# Fitting a nanobody to a DUF4325 domain

A single phenylalanine is the only aromatic residue in a surface site otherwise rich in isoleucine and lysine. It lies on a strand beside helices in the target, a DUF4325 domain-containing protein from Bacteroidales. Every structure and binding effect described here is computed, not measured.

Target sequence: MKQVVLNNILTAKSYPEAGTEFGMILQNAIEDKDTVQIDMLGVEAIPTMFMTTSLGYIMSKYGVDSLKKTMIFKNITKVQIERIGKYINDYAEVYNIK

Starting nanobody (VHH): QVQLQQSGGGLVQAGGSLRLSCAASGRTFSKLAMGWFRQAPGKEREFVGGISASGDTTTYADSVRGRFTISRDDAKATVYLQMNSLKPEDTAVYYCATNEYGLNLQTSEQVTIWGQGTQVTVSS

Backbone model:
């Protein structure tokens, strides 16, 4: 299991660059047939641009199921899980991804 | 709306085994990640284990790793918890759980739908 403290990525660079970094972590885990524990401690906002360059990229390349099975969240709030879940569903629907 | 109906449980001697079942109705089960939580008397509800919608990813709390196994049967819309080498510390009400987004479960904040609970009692 790989581990990420998401706020360290989100605060270190621009949202597109942070999303690209997180997307590469997810990609490497998928290719290694591994999972990523994502620690949400300290995360206040999850910008759409960050999700597009990370979660959207992964869904477009590997599919929705590959993204969902790879992510294991820690310290996530109910509002955050709902926002992420809705983003994934909306993205998959708009781009007809399975 | 997804509804979760649990079965199994009961009284077992330490070292014994039990299998819990949780049947889902409503939505397509194959899109749901499933989890098991437990609550011992006087304690907060804690994560036991989870299985992804695909079944490819399983996770377990350290206290049960190697003794408990989660599996799913999509044809029966049912998730199972096989509990082996049971200890008195495993005594609790066990809950199956899911969320409407199909995301893996690890905390109760991620749960949107709970089963009704099943008592497991392990005697010494």
């Amino acid at each position: 299991m790989k581990q990420v403290v998401l706020n360290n990525i989100l605060t270190a660079k621009s949202y597109p660059e942070a999303g690209t970094e997180f997307g590469m972590i997810l990609q490497n885990a998928i290719e290694d047939k591994d999972t990523v524990q994502i620690d949400m401690l300290g995360v206040e906002a999850i910008p759409t641009m960050f999700m597009t360059t990370s979660l959207g990229y992964i869904m477009s390349k590997y599919g929705v199921d590959s993204l969902k099975k790879t992510m294991i969240f820690k310290n996530i709030t109910k509002v955050q899980i709902e926002r992420i879940g809705k983003y994934i569903n909306d993205y998959a629907e708009v781009y007809n991804i399975k | 709306q997804v509804q979760l109906q649990q079965s199994g449980g009961g009284l077992v001697q330490a070292g014994g085994s039990l299998r819990l079942s949780c049947a889902a109705s409503g939505r397509t089960f194959s899109k749901l990640a499933m989890g098991w939580f437990r609550q011992a008397p006087g304690k907060e509800r804690e994560f036991v284990g989870g299985i992804s919608a695909s079944g490819d990813t399983t996770t377990y709390a350290d206290s049960v790793r190697g003794r408990f196994t989660i599996s799913r049967d999509d044809a029966k819309a049912t998730v199972y918890l096989q509990m082996n080498s049971l200890k008195p510390e495993d005594t609790a009400v066990y809950y199956c759980a899911t969320n409407e987004y199909g995301l893996n479960l690890q905390t109760s904040e991620q749960v949107t739908i709970w089963g009704q609970g099943t008592q497991v009692t392990v005697s010494s």

Numbering is sequential along each chain, not by an antibody scheme. Each mutant is built on and compared with the template, the best design so far.

At the start, the binder's CDR2 loop meets target Lys69 through Ser52, Asp56 and Thr57. Its CDR3 loop reaches the target's helical Ile81 and the strand that carries Phe73.

## CDR3 along the helices and strand

Problem: How does Tyr101Asp + Asn104Gln, both in CDR3, compare with the starting design?

Solution: Predicted affinity falls sharply. Tyr101 packs against target Glu82 and Gly85, whereas Asp101 loses Glu82 and brings a negative charge to an acidic neighbourhood. The longer Gln104 keeps hydrogen bonds to the backbone of target Lys69 and Met71 but drops the one to Lys68. Either mutation could be responsible.

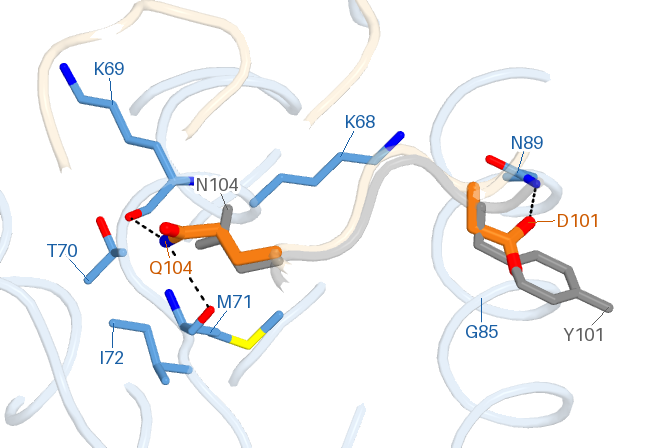
Tyr101Asp + Asn104Gln near target Lys68, Lys69, Met71 and Gly85, with old side chains gray, new ones orange and target residues blue. Throughout, dashed lines are the polar contacts of just the one model drawn; the text counts only contacts that most of the models share.

Problem: What does Tyr101Ser do alone?

Solution: It underperforms badly in silico. Tyrosine's packing on target Glu82 and Gly85 disappears, as does its backbone hydrogen bond to Lys68, and serine only grazes the surface. In this pose, nothing appears to replace the ring.

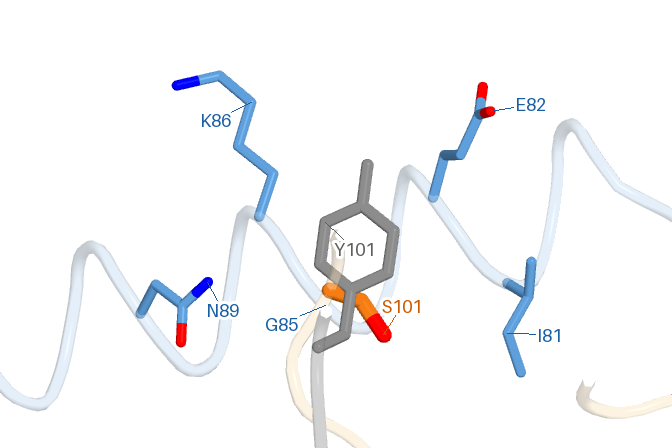
Tyr101Ser beside target Ile81, Glu82, Gly85 and Asn89.

Problem: What about Tyr101Ser + Gln106Arg, again in CDR3?

Solution: This mutant outperforms the start in silico and becomes the template. The binder shifts, so that Ser101 packs on target Ile81 and its backbone hydrogen-bonds to Asn89. Arg106 lies against target Ile72, as glutamine did. CDR2 trades its Asp56 salt bridge with target Lys69 for a hydrogen bond from Ser54 to target Asp65. Since serine alone does poorly, Arg106 makes the difference in this background, perhaps by favoring a pose that suits a small residue at 101.

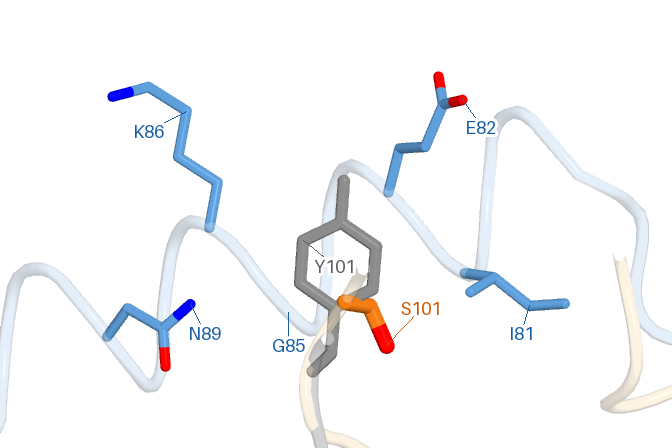
Tyr101Ser, from the double mutant, beside target Ile81, Gly85 and Asn89.

Problem: With Ser101 and Arg106 carried forward, how does Gln110Ala in CDR3 fare?

Solution: Predicted affinity falls. Gln110 rests on target Phe73 and hydrogen-bonds to its backbone, while alanine merely brushes Ile76 and Ile81. Binder Leu103 picks up Phe73, but that apparently does not make up for the lost anchor.

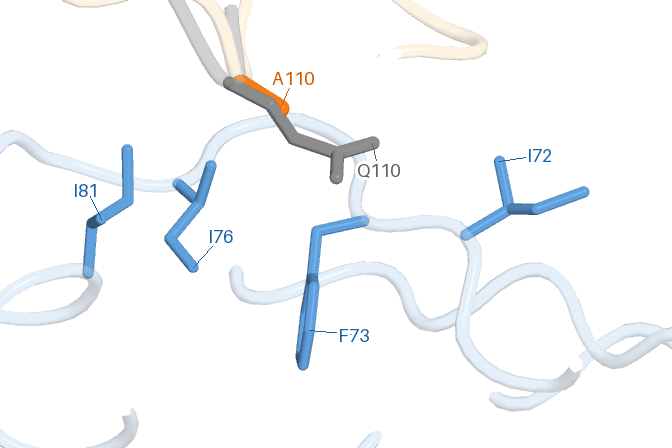
Gln110Ala near target Phe73, Ile76 and Ile81.

Problem: What follows from Ser101Arg + Leu103Gln in the middle of CDR3?

Solution: The mutant falls far behind the template in silico, with no reliable pose. In the template, both positions pack on target Ile81, and Leu103 also reaches Ile84. A bulky charge and a polar amide plausibly suit this greasy surface poorly, though their effects cannot be separated.

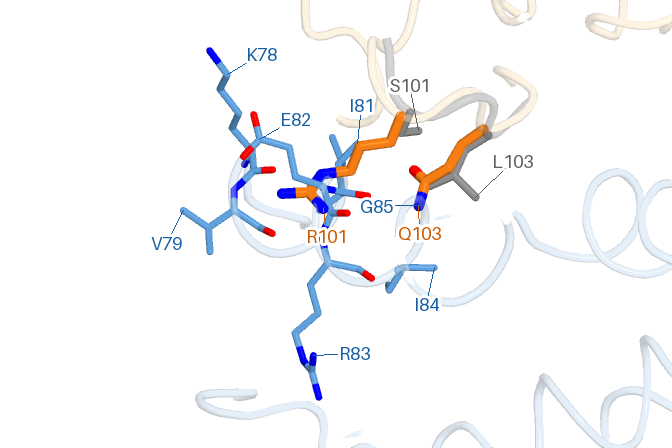
Ser101Arg + Leu103Gln laid onto the template's pose, near target Ile81, Glu82 and Ile84.

Problem: How does the CDR3 pair Arg106His + Gln110Ala perform?

Solution: It underperforms by a wide margin in silico. His106 still touches target Ile72, but Ala110 again gives up Phe73. The pose shifts, returning CDR2 to its starting bonds with target Lys69 and pulling Ser101 off Ile81. Alanine alone costs less, which suggests that histidine adds to the damage.

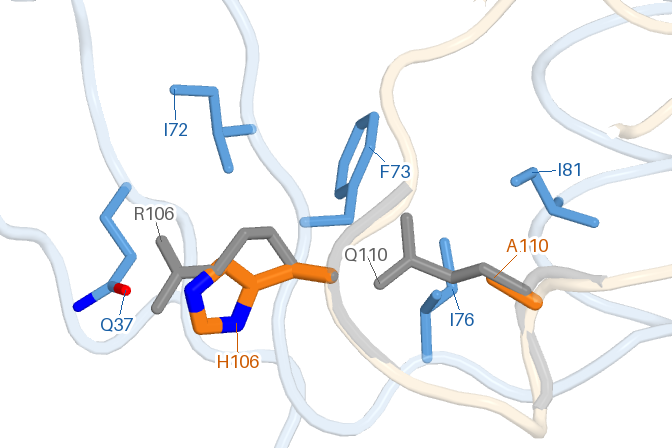
Arg106His + Gln110Ala near target Ile72, Phe73 and Ile81, with the old binder laid onto the new pose.

Problem: What is the effect of Leu103Thr in CDR3?

Solution: Predicted affinity drops steeply. Leucine covers target Ile81 and Ile84, whereas threonine leaves both and leans on Lys68. Neighbouring Ser101 and Gly102 also lose backbone hydrogen bonds to the target. The likely lesson is that this hydrophobic patch needs a longer, nonpolar side chain.

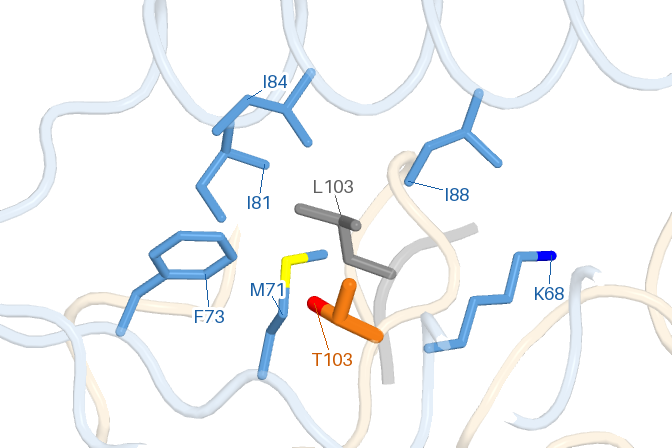
Leu103Thr among target Lys68, Phe73, Ile81 and Ile84.

## CDR2 and the flanks of CDR3

Problem: How does Asp56Asn + Glu109Phe, in CDR2 and CDR3 respectively, compare?

Solution: Predicted affinity rises, and this becomes the template. Asp56 sits close to target Asp65, a pairing of like charges, and neutral Asn56 forms a hydrogen bond there instead. Phe109 gives up glutamate's hydrogen bond to the backbone of target Asn75 and packs against both Lys74 and Asn75. Relief of repulsion and added packing are both plausible, and neither is tested alone.

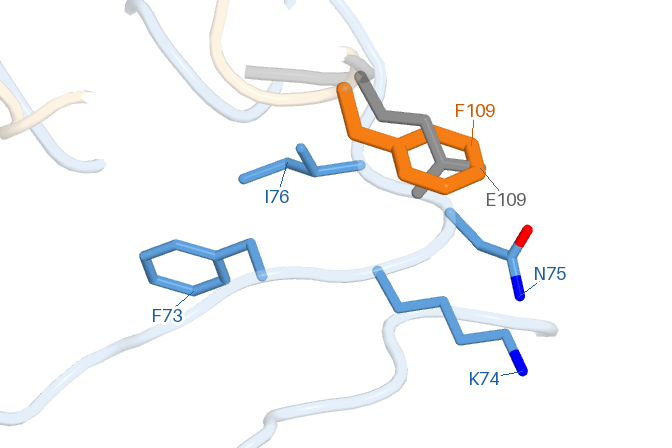
Glu109Phe beside target Lys74 and Asn75.

Problem: With Asn56 and Phe109 now in the template, what does Phe109Glu + Gln110Asn do in CDR3?

Solution: It strongly underperforms in silico and cannot be placed with confidence. The mutations remove the ring that lies on target Lys74 and Asn75 and shorten the amide that reaches Phe73. Earlier templates tolerate Glu109, which casts some suspicion on Asn110 without isolating it.

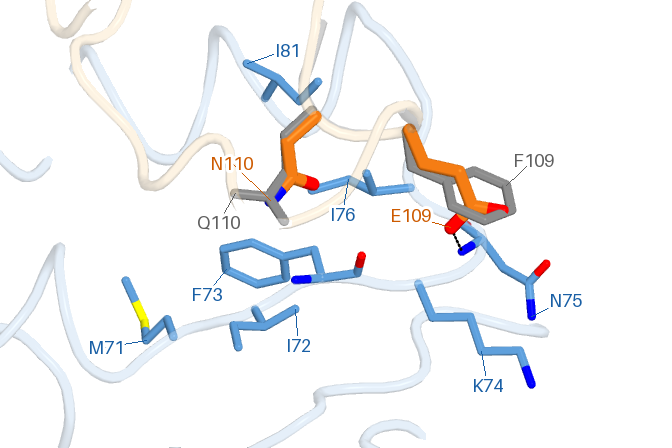
Phe109Glu + Gln110Asn near target Phe73, Lys74 and Asn75.

Problem: How does Asn99Arg + Arg106His, also within CDR3, fare?

Solution: A large fall in predicted affinity results, and no dependable pose emerges. In the template, Asn99 only skims target Ile81, while Arg106 packs on Ile72. Arginine may be too large for position 99, but histidine at 106 also appears in an earlier poor mutant, so the cause stays open.

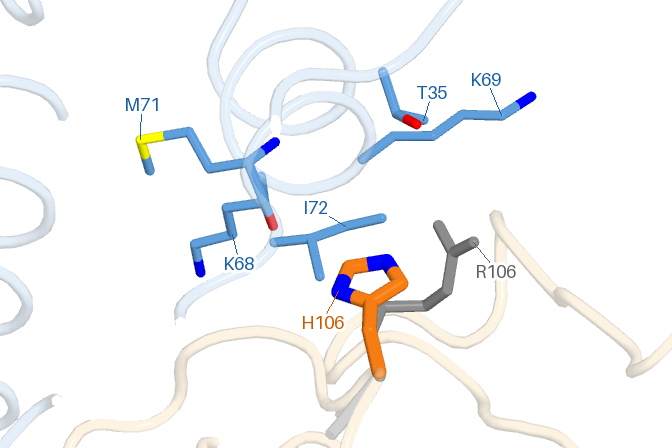
Arg106His laid onto the template's pose, near target Lys69, Met71 and Ile72.

Problem: What happens with Thr57Ile + Asn104Arg, in CDR2 and CDR3 respectively?

Solution: The mutant does much worse in silico, and its placement is uncertain. Thr57 and Asn104 pack on target Lys69 and Lys68, respectively, in the template. Isoleucine removes a hydroxyl, and arginine brings positive charge toward those lysines. Repulsion is a reasonable but unproven explanation.

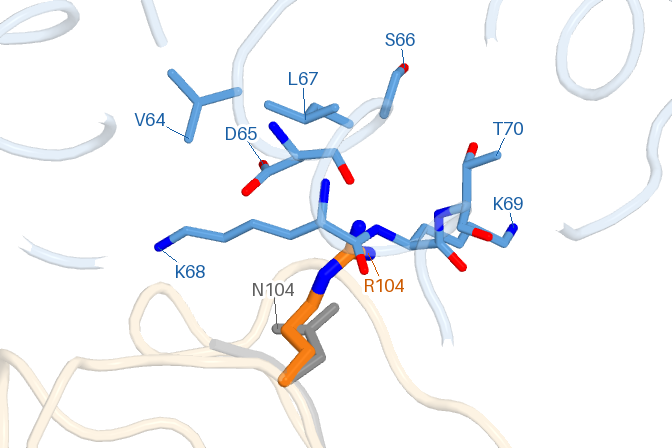
Asn104Arg laid onto the template's pose, near target Asp65, Lys68 and Lys69.

Problem: What does Gln110Gly do to this CDR3?

Solution: It outperforms the template in silico and takes its place. Glycine surrenders the hold on target Phe73 and makes only glancing contact with Ile76, Thr77, Lys78 and Ile81. The pose shifts: binder Ser52 and Thr57 engage target Lys69, Thr59 reaches Ile72, and Asn56 lets go of Asp65.

Small size alone is an unlikely explanation, because alanine underperforms, albeit on an earlier template. Glycine's backbone freedom may let the loop settle differently, with the benefit arising elsewhere.

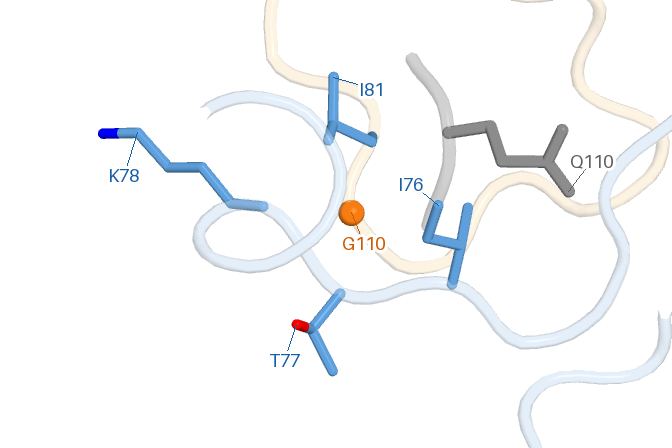
Gln110Gly near target Ile76, Thr77, Lys78 and Ile81, with the old binder laid onto the new pose.

## CDR3 at target Ile81 and the strand edge

Problem: With Gly110 carried forward, how does Asn99Ser at the base of CDR3 perform?

Solution: Predicted affinity plunges, leaving no trustworthy pose. Asn99 packs on target Ile81 in this template, and serine may be too short to do so. That contact hardly explains so large an effect, so asparagine may also support the loop's shape.

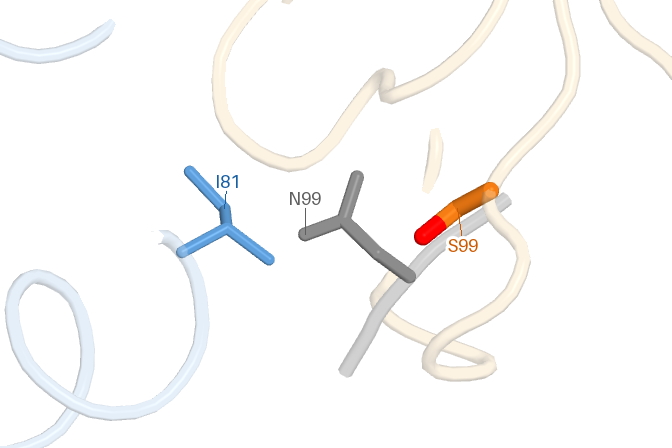
Asn99Ser beside target Ile81.

Problem: What is the result of Ser101Lys + Thr107Phe in CDR3?

Solution: The pair underperforms severely in silico, without a credible pose. Ser101 fits against target Ile81, hydrogen-bonding to that residue's backbone and to Lys68. Thr107 packs on target Lys74 and bonds to the backbone of Asn75. Both mutations replace a small hydroxyl-bearing side chain with a bulky one, so either could disrupt a close polar fit.

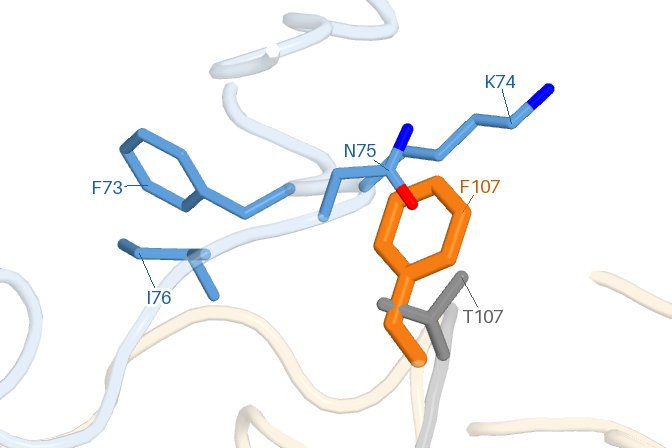
Thr107Phe laid onto the template's pose, near target Lys74, Asn75 and Ile76.

Problem: How does the CDR3 mutant Asn104Leu + Arg106Lys compare?

Solution: Predicted affinity is far lower, and the model finds no convincing pose. In the template, Asn104 hydrogen-bonds to the backbone of target Lys68 and Met71, which a leucine side chain cannot do. Arg106 bonds to target Gln37, and both positions pair backbone to backbone with Phe73. Losing the amide is a plausible cause, although lysine's share is unknown.

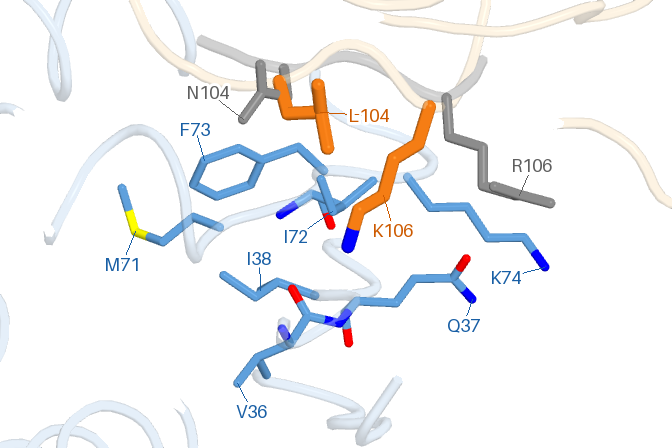
Asn104Leu + Arg106Lys laid onto the template's pose, near target Gln37, Met71, Ile72 and Phe73.

Problem: What does Arg106Val do on its own in CDR3?

Solution: Predicted affinity is essentially unchanged, and the template keeps arginine. Valine loses the hydrogen bond to target Gln37 but retains the packing on Ile72 and the backbone pairing with Phe73, while adding contact with Lys74. In this pose, packing and strand geometry seem to matter more than positive charge.

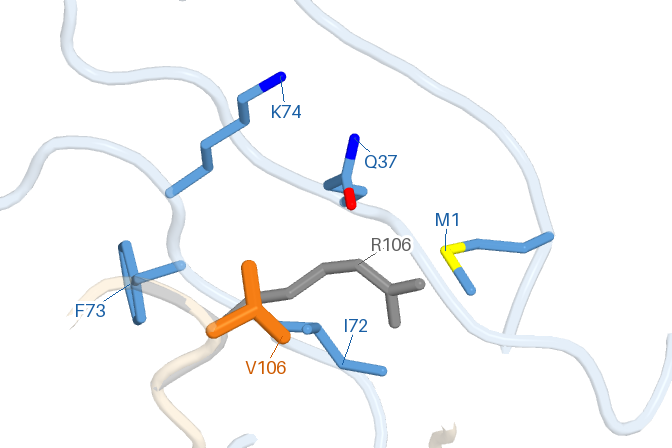
Arg106Val near target Gln37, Ile72, Phe73 and Lys74.

## The whole interface

The best design carries Asp56Asn + Tyr101Ser + Gln106Arg + Glu109Phe + Gln110Gly. It far outperforms the start in silico, and its interface is predicted with confidence.

Final sequence: QVQLQQSGGGLVQAGGSLRLSCAASGRTFSKLAMGWFRQAPGKEREFVGGISASGNTTTYADSVRGRFTISRDDAKATVYLQMNSLKPEDTAVYYCATNESGLNLRTSFGVTIWGQGTQVTVSS

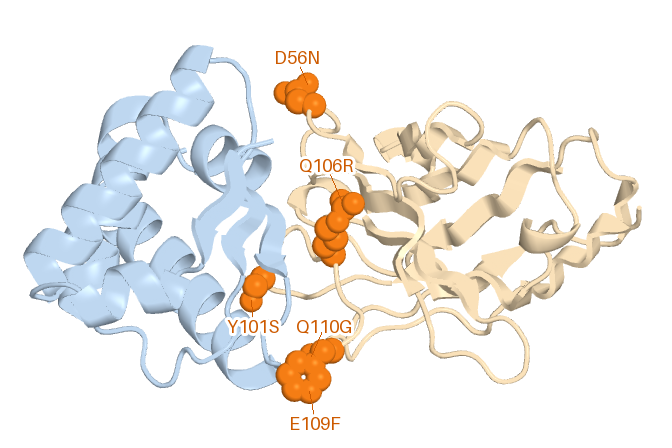
The final complex, with the target pale blue, the binder pale orange and side chains that differ from the start as orange spheres.

The predictions favor a CDR3 that covers the target's hydrophobic patch while hydrogen-bonding along its strand. Leu103 supplies nonpolar bulk against target Phe73, Ile81 and Ile84, with Asn99 and Leu105 also on Ile81. Compact polar residues at binder positions 101, 104 and 107 bond to the target's backbone, although Ser101 is favored only alongside the change at 106. That position needs to pack on target Ile72 and pair with Phe73, and arginine and valine serve about equally.

Around this core, the predictions favor flexible glycine at 110, Ser52 and Thr57 against target Lys69, and neutral Asn56 together with Phe109, which ends up on target Thr77. They disfavor threonine at 103, serine at 99 and, where tested, alanine at 110. With less certainty, because these mutations come only in pairs, they also argue against histidine at 106, replacing Asn104, and long positive side chains at 99 or 101.